Engineer: The target is a DUF4325 domain-containing protein from Capnocytophaga, possibly just one domain of it: METKKQHLIVKNIIDSDLAVSSDDGKKVYQAIVEALRRENIVELDFQGITIVITAFLNMAIGKLYQDFKGDFLNLHLKLVNVDDKDKALFKMVATYAKEYFANQEAFEQAVEEIL

The starting binder is a nanobody: QVQLVESGGGSVQAGGSLRLSCAASGYIFLPVVTAWFRQAPGKGDERVAVISSSRGTTNYADSVKGRFTISQDNAKNTVYLQMNSLKPEDTALYYCASVTLTEFFRLEENWGQGTQVTVSS

Structure prediction before any mutation:
């Protein structure tokens, strides 16, 4: 079976050039999850996006680390046309999400003992 | 903003059963943990059950072990408390709480308003 490549354009999914809300992030998240569950490679294209903030990125991308292993995402999710000014933010969101979900069991146990 | 809404409370005779629901909205990541608490008249709060989001690991207060079961449906953003073999001493306001991560990876405690459970003899 041949792995398919899906090209998802963020601007078209959210119908805006402003990636600033978690609601729009959820639309992008849902489109990515649907493609990844078919084991397709997702090319997520930020062409035409002028502003992006953490509320959007954590819902669209950070949340994926809750559902998928980091190694799987590294192989199946490709980000393209990310503006240079935003690359540090994208890296921060991915890094924190990877670290949290890689250590989630221990973190949940510690929080449970405090609650 | 995270909101927790309980439902399923009511009156039941001793030996009966009820199922409580804790519906959550407004979070980006699934809660780290979700717990059920109860407050009986004139008493302090008691954590009766807790479930971890990722593995569904559960813990129970000794007073409810074997009678209460906590579970979750992450697709519906809902945590349940199945209460069987109910006793009059289970009469309380039942409320859920969760610990969630904000978009800045900080912990946030969230509390529901509660649903009344009354168990008559």
């Amino acid at each position: 079976m041949e792995t398919k490549k899906q090209h998802l354009i963020v601007k078209n999914i959210i119908d805006s050039d402003l990636a600033v809300s978690s609601d729009d992030g959820k639309k992008v998240y849902q489109a990515i999850v649907e493609a990844l569950r078919r084991e397709n490679i997702v090319e997520l294209d930020f062409q035409g996006i002028t502003i992006v903030i953490t509320a959007f990125l954590n819902m669209a991308i950070g949340k994926l680390y809750q559902d998928f292993k980091g190694d799987f995402l590294n192989l199946h999710l490709k980000l393209v046309n990310v503006d240079d000014k935003d690359k540090a933010l994208f890296k921060m969101v991915a890094t924190y999400a990877k670290e949290y979900f890689a250590n989630q069991e221990a973190f949940e146990q510690a929080v449970e003992e405090i609650l | 903003q995270v909101q927790l809404v309980e439902s399923g409370g009511g009156s039941v005779q001793a030996g009966g059963s009820l199922r409580l629901s804790c519906a959550a909205s407004g979070y980006i990541f699934l809660p780290v943990v979700t717990a059920w608490f109860r407050q009986a008249p004139g008493k302090g709060d008691e954590r009766v059950a807790v479930i971890s989001s990722s593995r569904g690991t559960t813990n129970y207060a000794d007073s409810v072990k074997g009678r209460f079961t906590i579970s979750q449906d992450n697709a519906k953003n809902t945590v349940y408390l199945q209460m069987n073999s109910l006793k009059p001493e289970d009469t309380a306001l039942y409320y859920c709480a969760s610990v969630t991560l904000t978009e800045f990876f900080r912990l946030e405690e969230n509390w529901g308003q509660g649903t009344q459970v009354t168990v008559s003899s």

What is the site like?

Analyst: It is mostly helical. The target offers nonpolar and aromatic side chains such as Met59, Tyr96, Tyr100, Phe101 and Val111, polar ones such as Asn58 and Gln104, and the acidic Glu105, Glu108 and Glu112, with Leu115 at the chain's end. Numbering is sequential along each chain, with no antibody scheme. All structures and effects here are model predictions, untested by experiment. The starting nanobody, our first baseline, has no reliable pose on the target.

Engineer: What does L101D in CDR3 do?

Analyst: It is expected to reduce affinity. A greasy side chain becomes a short acidic one, but neither version docks convincingly, so no contact explains the loss.

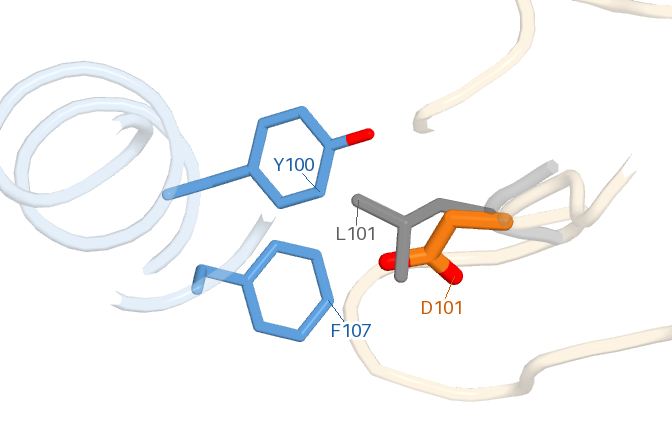
L101D is shown near target Tyr100 and Phe107, with the old side chain gray, the new one orange and target residues blue. Throughout, dashed lines are the polar contacts of just the one model drawn; the text counts only contacts that most of the models share.

Engineer: And V32Y in CDR1?

Analyst: Affinity is expected to fall. Tyrosine may be too bulky here, though that is a guess without a dependable pose for either design.

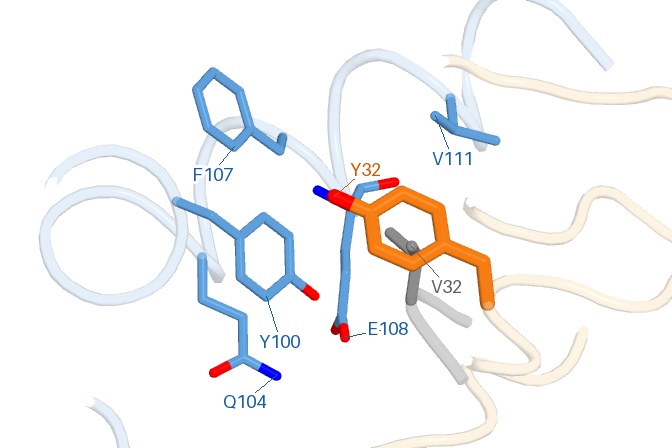
V32Y is shown with target Tyr100, Gln104, Phe107, Glu108 and Val111.

Engineer: What about L101P with L107R, both in CDR3?

Analyst: The pair is expected to reduce affinity. Proline constrains the backbone and arginine adds charge, but the pose stays uncertain and neither swap can be singled out.

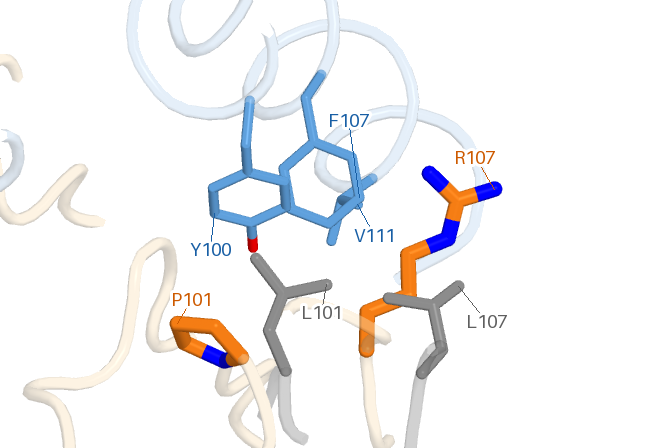
L101P and L107R appear beside target Tyr100, Phe107 and Val111.

Engineer: And L101V with F105W, in the same loop?

Analyst: Predicted affinity is about unchanged, so the baseline stays. One hydrophobic side chain shrinks and another grows, still without a settled pose. Both swaps could be neutral, or they could cancel.

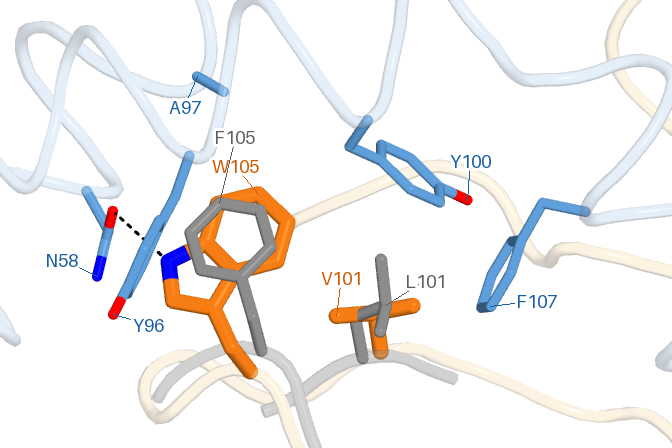
L101V and F105W are shown with target Asn58, Tyr96, Ala97, Tyr100 and Phe107.

Engineer: How does I28T in CDR1 fare?

Analyst: This swap is expected to reduce affinity. Threonine is smaller and more polar than isoleucine, but there are no trustworthy contacts to show why that matters.

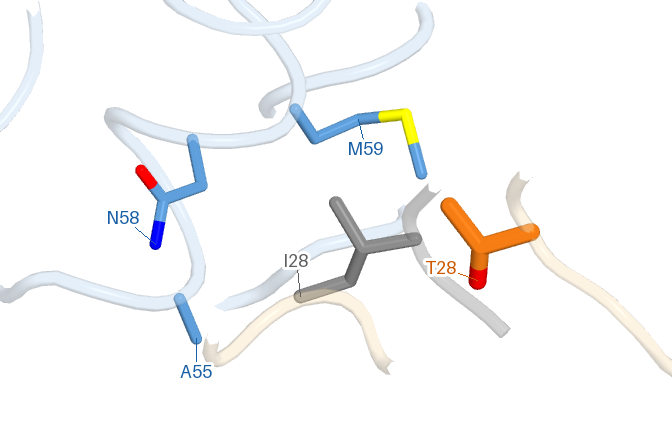
I28T appears near target Ala55, Asn58 and Met59.

Engineer: What about F105W alone?

Analyst: It is expected to enhance affinity, and this mutant becomes the baseline. The nanobody now takes a defined pose, with its Trp105 lying against target Asn58, Tyr96, Ala97 and Tyr100 and hydrogen bonding to Asn58. Tryptophan offers a broader ring than phenylalanine plus an NH donor, which probably suits this aromatic patch with a polar edge. It also appears that L101V offset the benefit earlier.

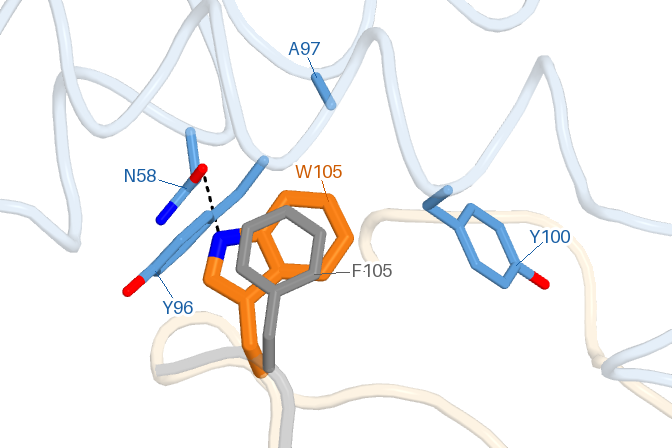
F105W is shown with target Asn58, Tyr96, Ala97 and Tyr100.

Engineer: What does S52R in CDR2 do?

Analyst: It is expected to enhance affinity greatly, and it joins F105W in the baseline. Binder Ser52 touches only target Glu108, whereas arginine also reaches Gln109 and forms a salt bridge with Glu112. A long, positive side chain plausibly complements this acidic helix face. CDR1 adjusts too: binder Phe29 trades target Phe101 for Met59, and binder Leu30 picks up target Tyr100 and Phe101.

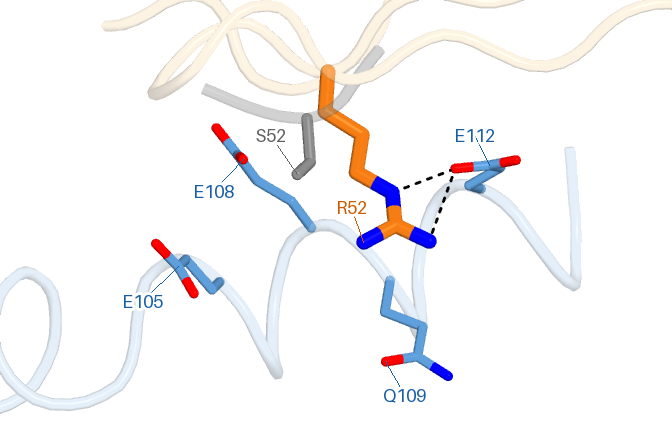
S52R appears with target Glu105, Glu108, Gln109 and Glu112.

Engineer: And V32W in CDR1 with F104T in CDR3?

Analyst: A large reduction in affinity is expected. In the baseline, binder Val32 nestles against target Phe107, Glu108 and Val111, while binder Phe104 only grazes target Thr54. The mutant can no longer be placed reliably. Crowding at position 32 would fit the V32Y result, though F104T may contribute.

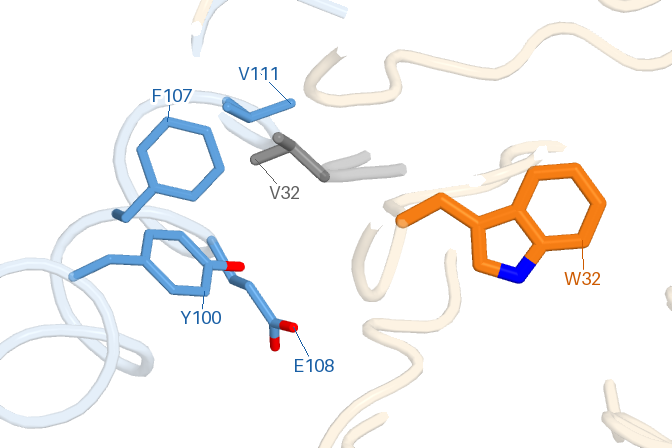
V32W is shown with target Tyr100, Phe107, Glu108 and Val111.

Engineer: How about L30G and V33L in CDR1?

Analyst: Together they are expected to reduce affinity. Glycine gives up binder Leu30's contacts with target Tyr100 and Phe101. At binder position 33, leucine keeps target Val111 and Glu112 but loses Glu108, and neighboring binder Val32 loses packing too. New contacts, including a salt bridge from binder Arg52 to target Glu105, apparently fail to compensate.

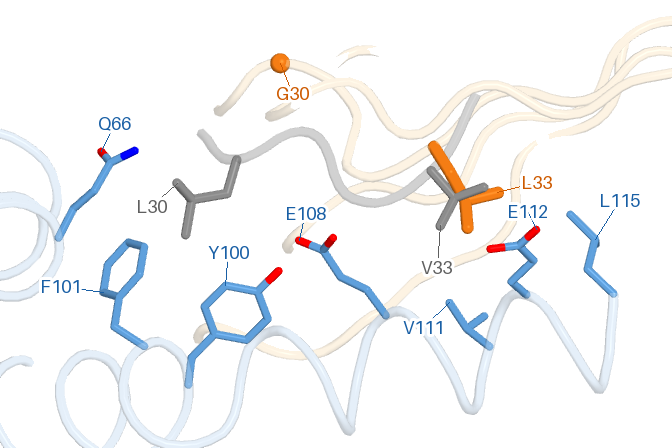
L30G and V33L appear with target residues including Tyr100, Phe101, Glu108, Val111 and Glu112.

Engineer: What happens with S54F in CDR2?

Analyst: Expected affinity drops. Binder Ser54 rests on target Gln104 and hydrogen bonds to Glu108 through both backbone and side chain. Phenylalanine keeps the backbone bond and adds contact with target Glu105, but has no hydroxyl. The lost bond seems worth more than the added surface.

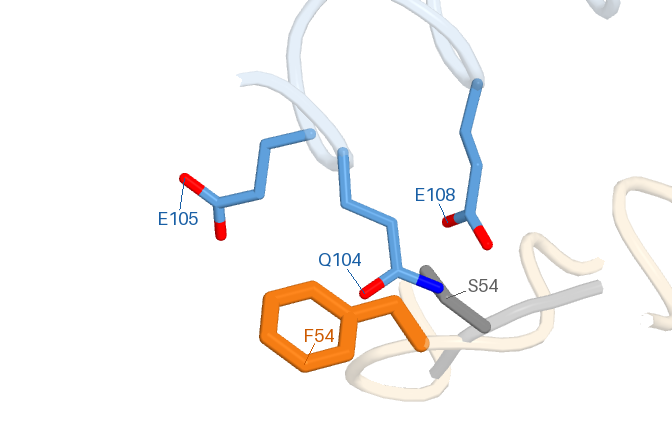
S54F is shown beside target Gln104, Glu105 and Glu108.

Engineer: And S54I together with L107K in CDR3?

Analyst: This mutant is expected to reduce affinity. Isoleucine still touches target Gln104 but loses both hydrogen bonds to Glu108. Lysine keeps binder Leu107's contact with target Phe107 but not with Val111. Either loss could matter, despite a new contact between binder Tyr27 and target Met59.

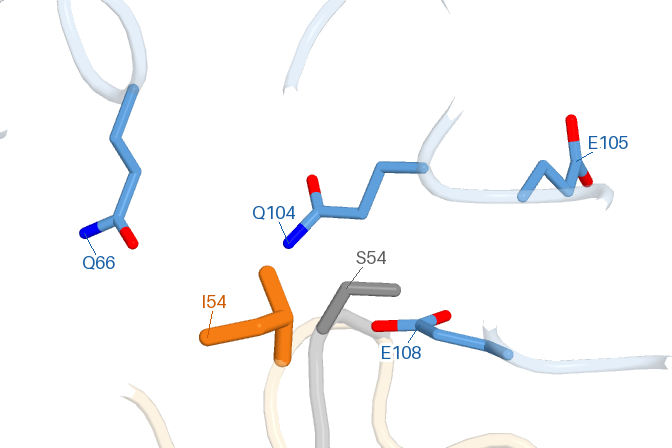
S54I appears with target Gln66, Gln104, Glu105 and Glu108.

Engineer: What about R52T with W105F?

Analyst: They are expected to reduce affinity sharply. Binder Thr52 touches only target Glu108, giving up Gln109 and the Glu112 salt bridge. Binder Phe105 still meets target Tyr96, Ala97 and Tyr100, but neither touches nor bonds to Asn58. Binder Leu30 also loses its aromatic partners. This agrees with the earlier single swaps, though the cost cannot be divided between the positions.

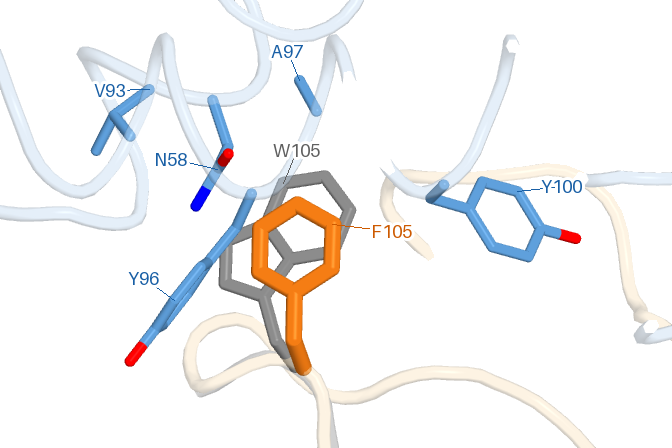
W105F is shown with target Asn58, Val93, Tyr96, Ala97 and Tyr100.

Engineer: And F29V in CDR1 with E109S in CDR3?

Analyst: The pair is expected to enhance affinity, and both swaps enter the baseline. Binder Phe29 touches target Asn58, Met59 and Lys63, while valine keeps only Asn58. Binder Glu109 just brushes target Leu115, and serine has no lasting contact. Elsewhere a few contacts lapse, but binder Tyr27 gains target Ala55 and a hydrogen bond to Asn58, and binder Phe37 reaches target Leu115. The smaller valine may let CDR1 settle, and removing a negative charge may help near an acidic helix, but neither effect is isolated.

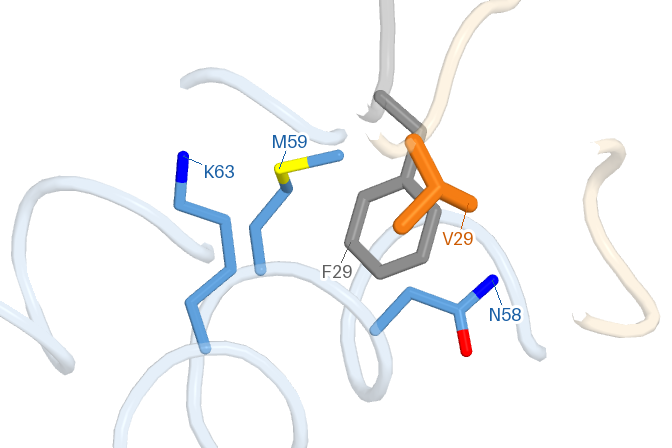
F29V appears beside target Asn58, Met59 and Lys63.

Engineer: What does W105S do?

Analyst: It is expected to reduce affinity. In this baseline, binder Trp105 spans target Asn58, Gly62, Tyr96, Ala97, Tyr100 and Phe101. Serine reaches only Tyr96, and target Asn58 loses its hydrogen bonds with both the tryptophan and the backbone of binder Glu103. Serine is probably too small to fill the space.

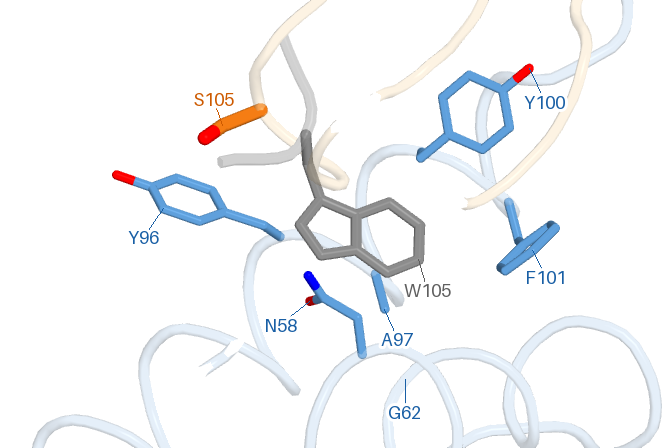
W105S is shown with target Asn58, Gly62, Tyr96, Ala97, Tyr100 and Phe101.

Engineer: How do S53N and S54T in CDR2 fare?

Analyst: Affinity is expected to fall steeply. Both binder serines hydrogen bond to target Glu108, and those bonds all disappear. Binder Asn53 finds no stable partner, while Thr54 bonds to target Gln104 instead. Threonine retains a hydroxyl, so small size and loop shape may matter too, although the paired swaps blur the cause.

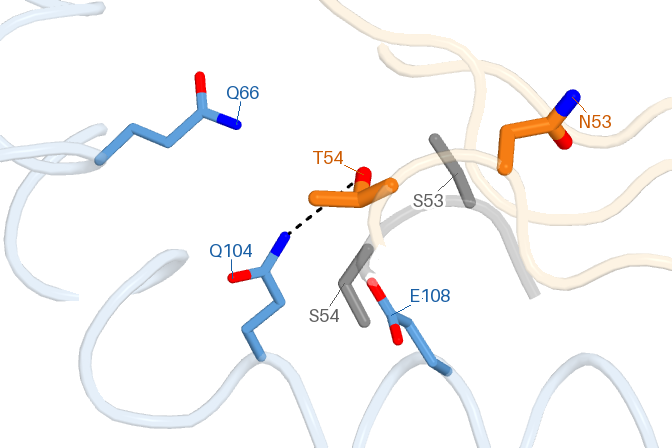
S53N and S54T appear with target Gln66, Gln104 and Glu108.

Engineer: And A97L with L101E in CDR3?

Analyst: These are expected to reduce affinity greatly. Binder Ala97 only skims target Leu115, and binder Leu101 leans on target Tyr100. With both replaced, no reliable pose remains. A charge may sit poorly against that ring, in line with L101D, but extra bulk at position 97 could also be responsible.

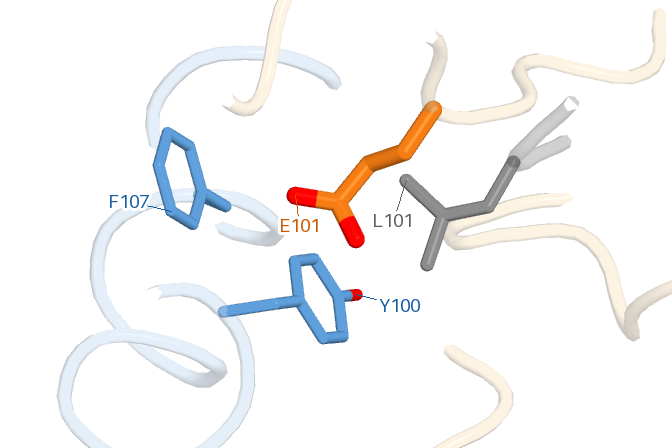
L101E, laid onto the baseline's pose, is shown near target Tyr100 and Phe107.

Engineer: Which design comes out best overall?

Analyst: The one carrying F29V, S52R, F105W and E109S: QVQLVESGGGSVQAGGSLRLSCAASGYIVLPVVTAWFRQAPGKGDERVAVIRSSRGTTNYADSVKGRFTISQDNAKNTVYLQMNSLKPEDTALYYCASVTLTEFWRLESNWGQGTQVTVSS

Together these swaps are expected to enhance affinity greatly over the start, and the interface is modelled with confidence.

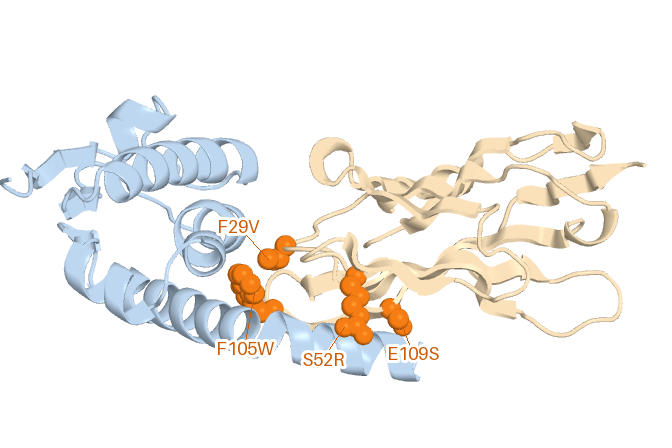
The final complex shows the target in pale blue, the binder in pale orange and the side chains that differ from the start as orange spheres.

Engineer: So what does this target want from a binder?

Analyst: The predictions favor two anchors. One is tryptophan at binder position 105, covering the patch around target Tyr96 and Tyr100 while bonding to Asn58. The other is a CDR2 matched to the acidic helix: binder Arg52 pairs with target Glu112, binder Arg55 with target Glu105, and the binder's small Ser53 and Ser54 bond to target Glu108.

Around these, they favor modest hydrophobic side chains: binder Leu30 and Leu101 against target Tyr100, and binder Val32, Val33 and Val99 against target Val111. Framework Phe37 and Trp111 cover target Leu115, and binder Tyr27 adds a bond to target Asn58. Binder Val29 and Ser109 are supported only as a pair.

They disfavor shrinking binder Trp105, replacing Ser54 with larger residues, putting large aromatics at position 32 or acids at 101, and the I28T swap. Losing binder Leu30 or Leu107 also looks costly, though that evidence comes only from combined swaps.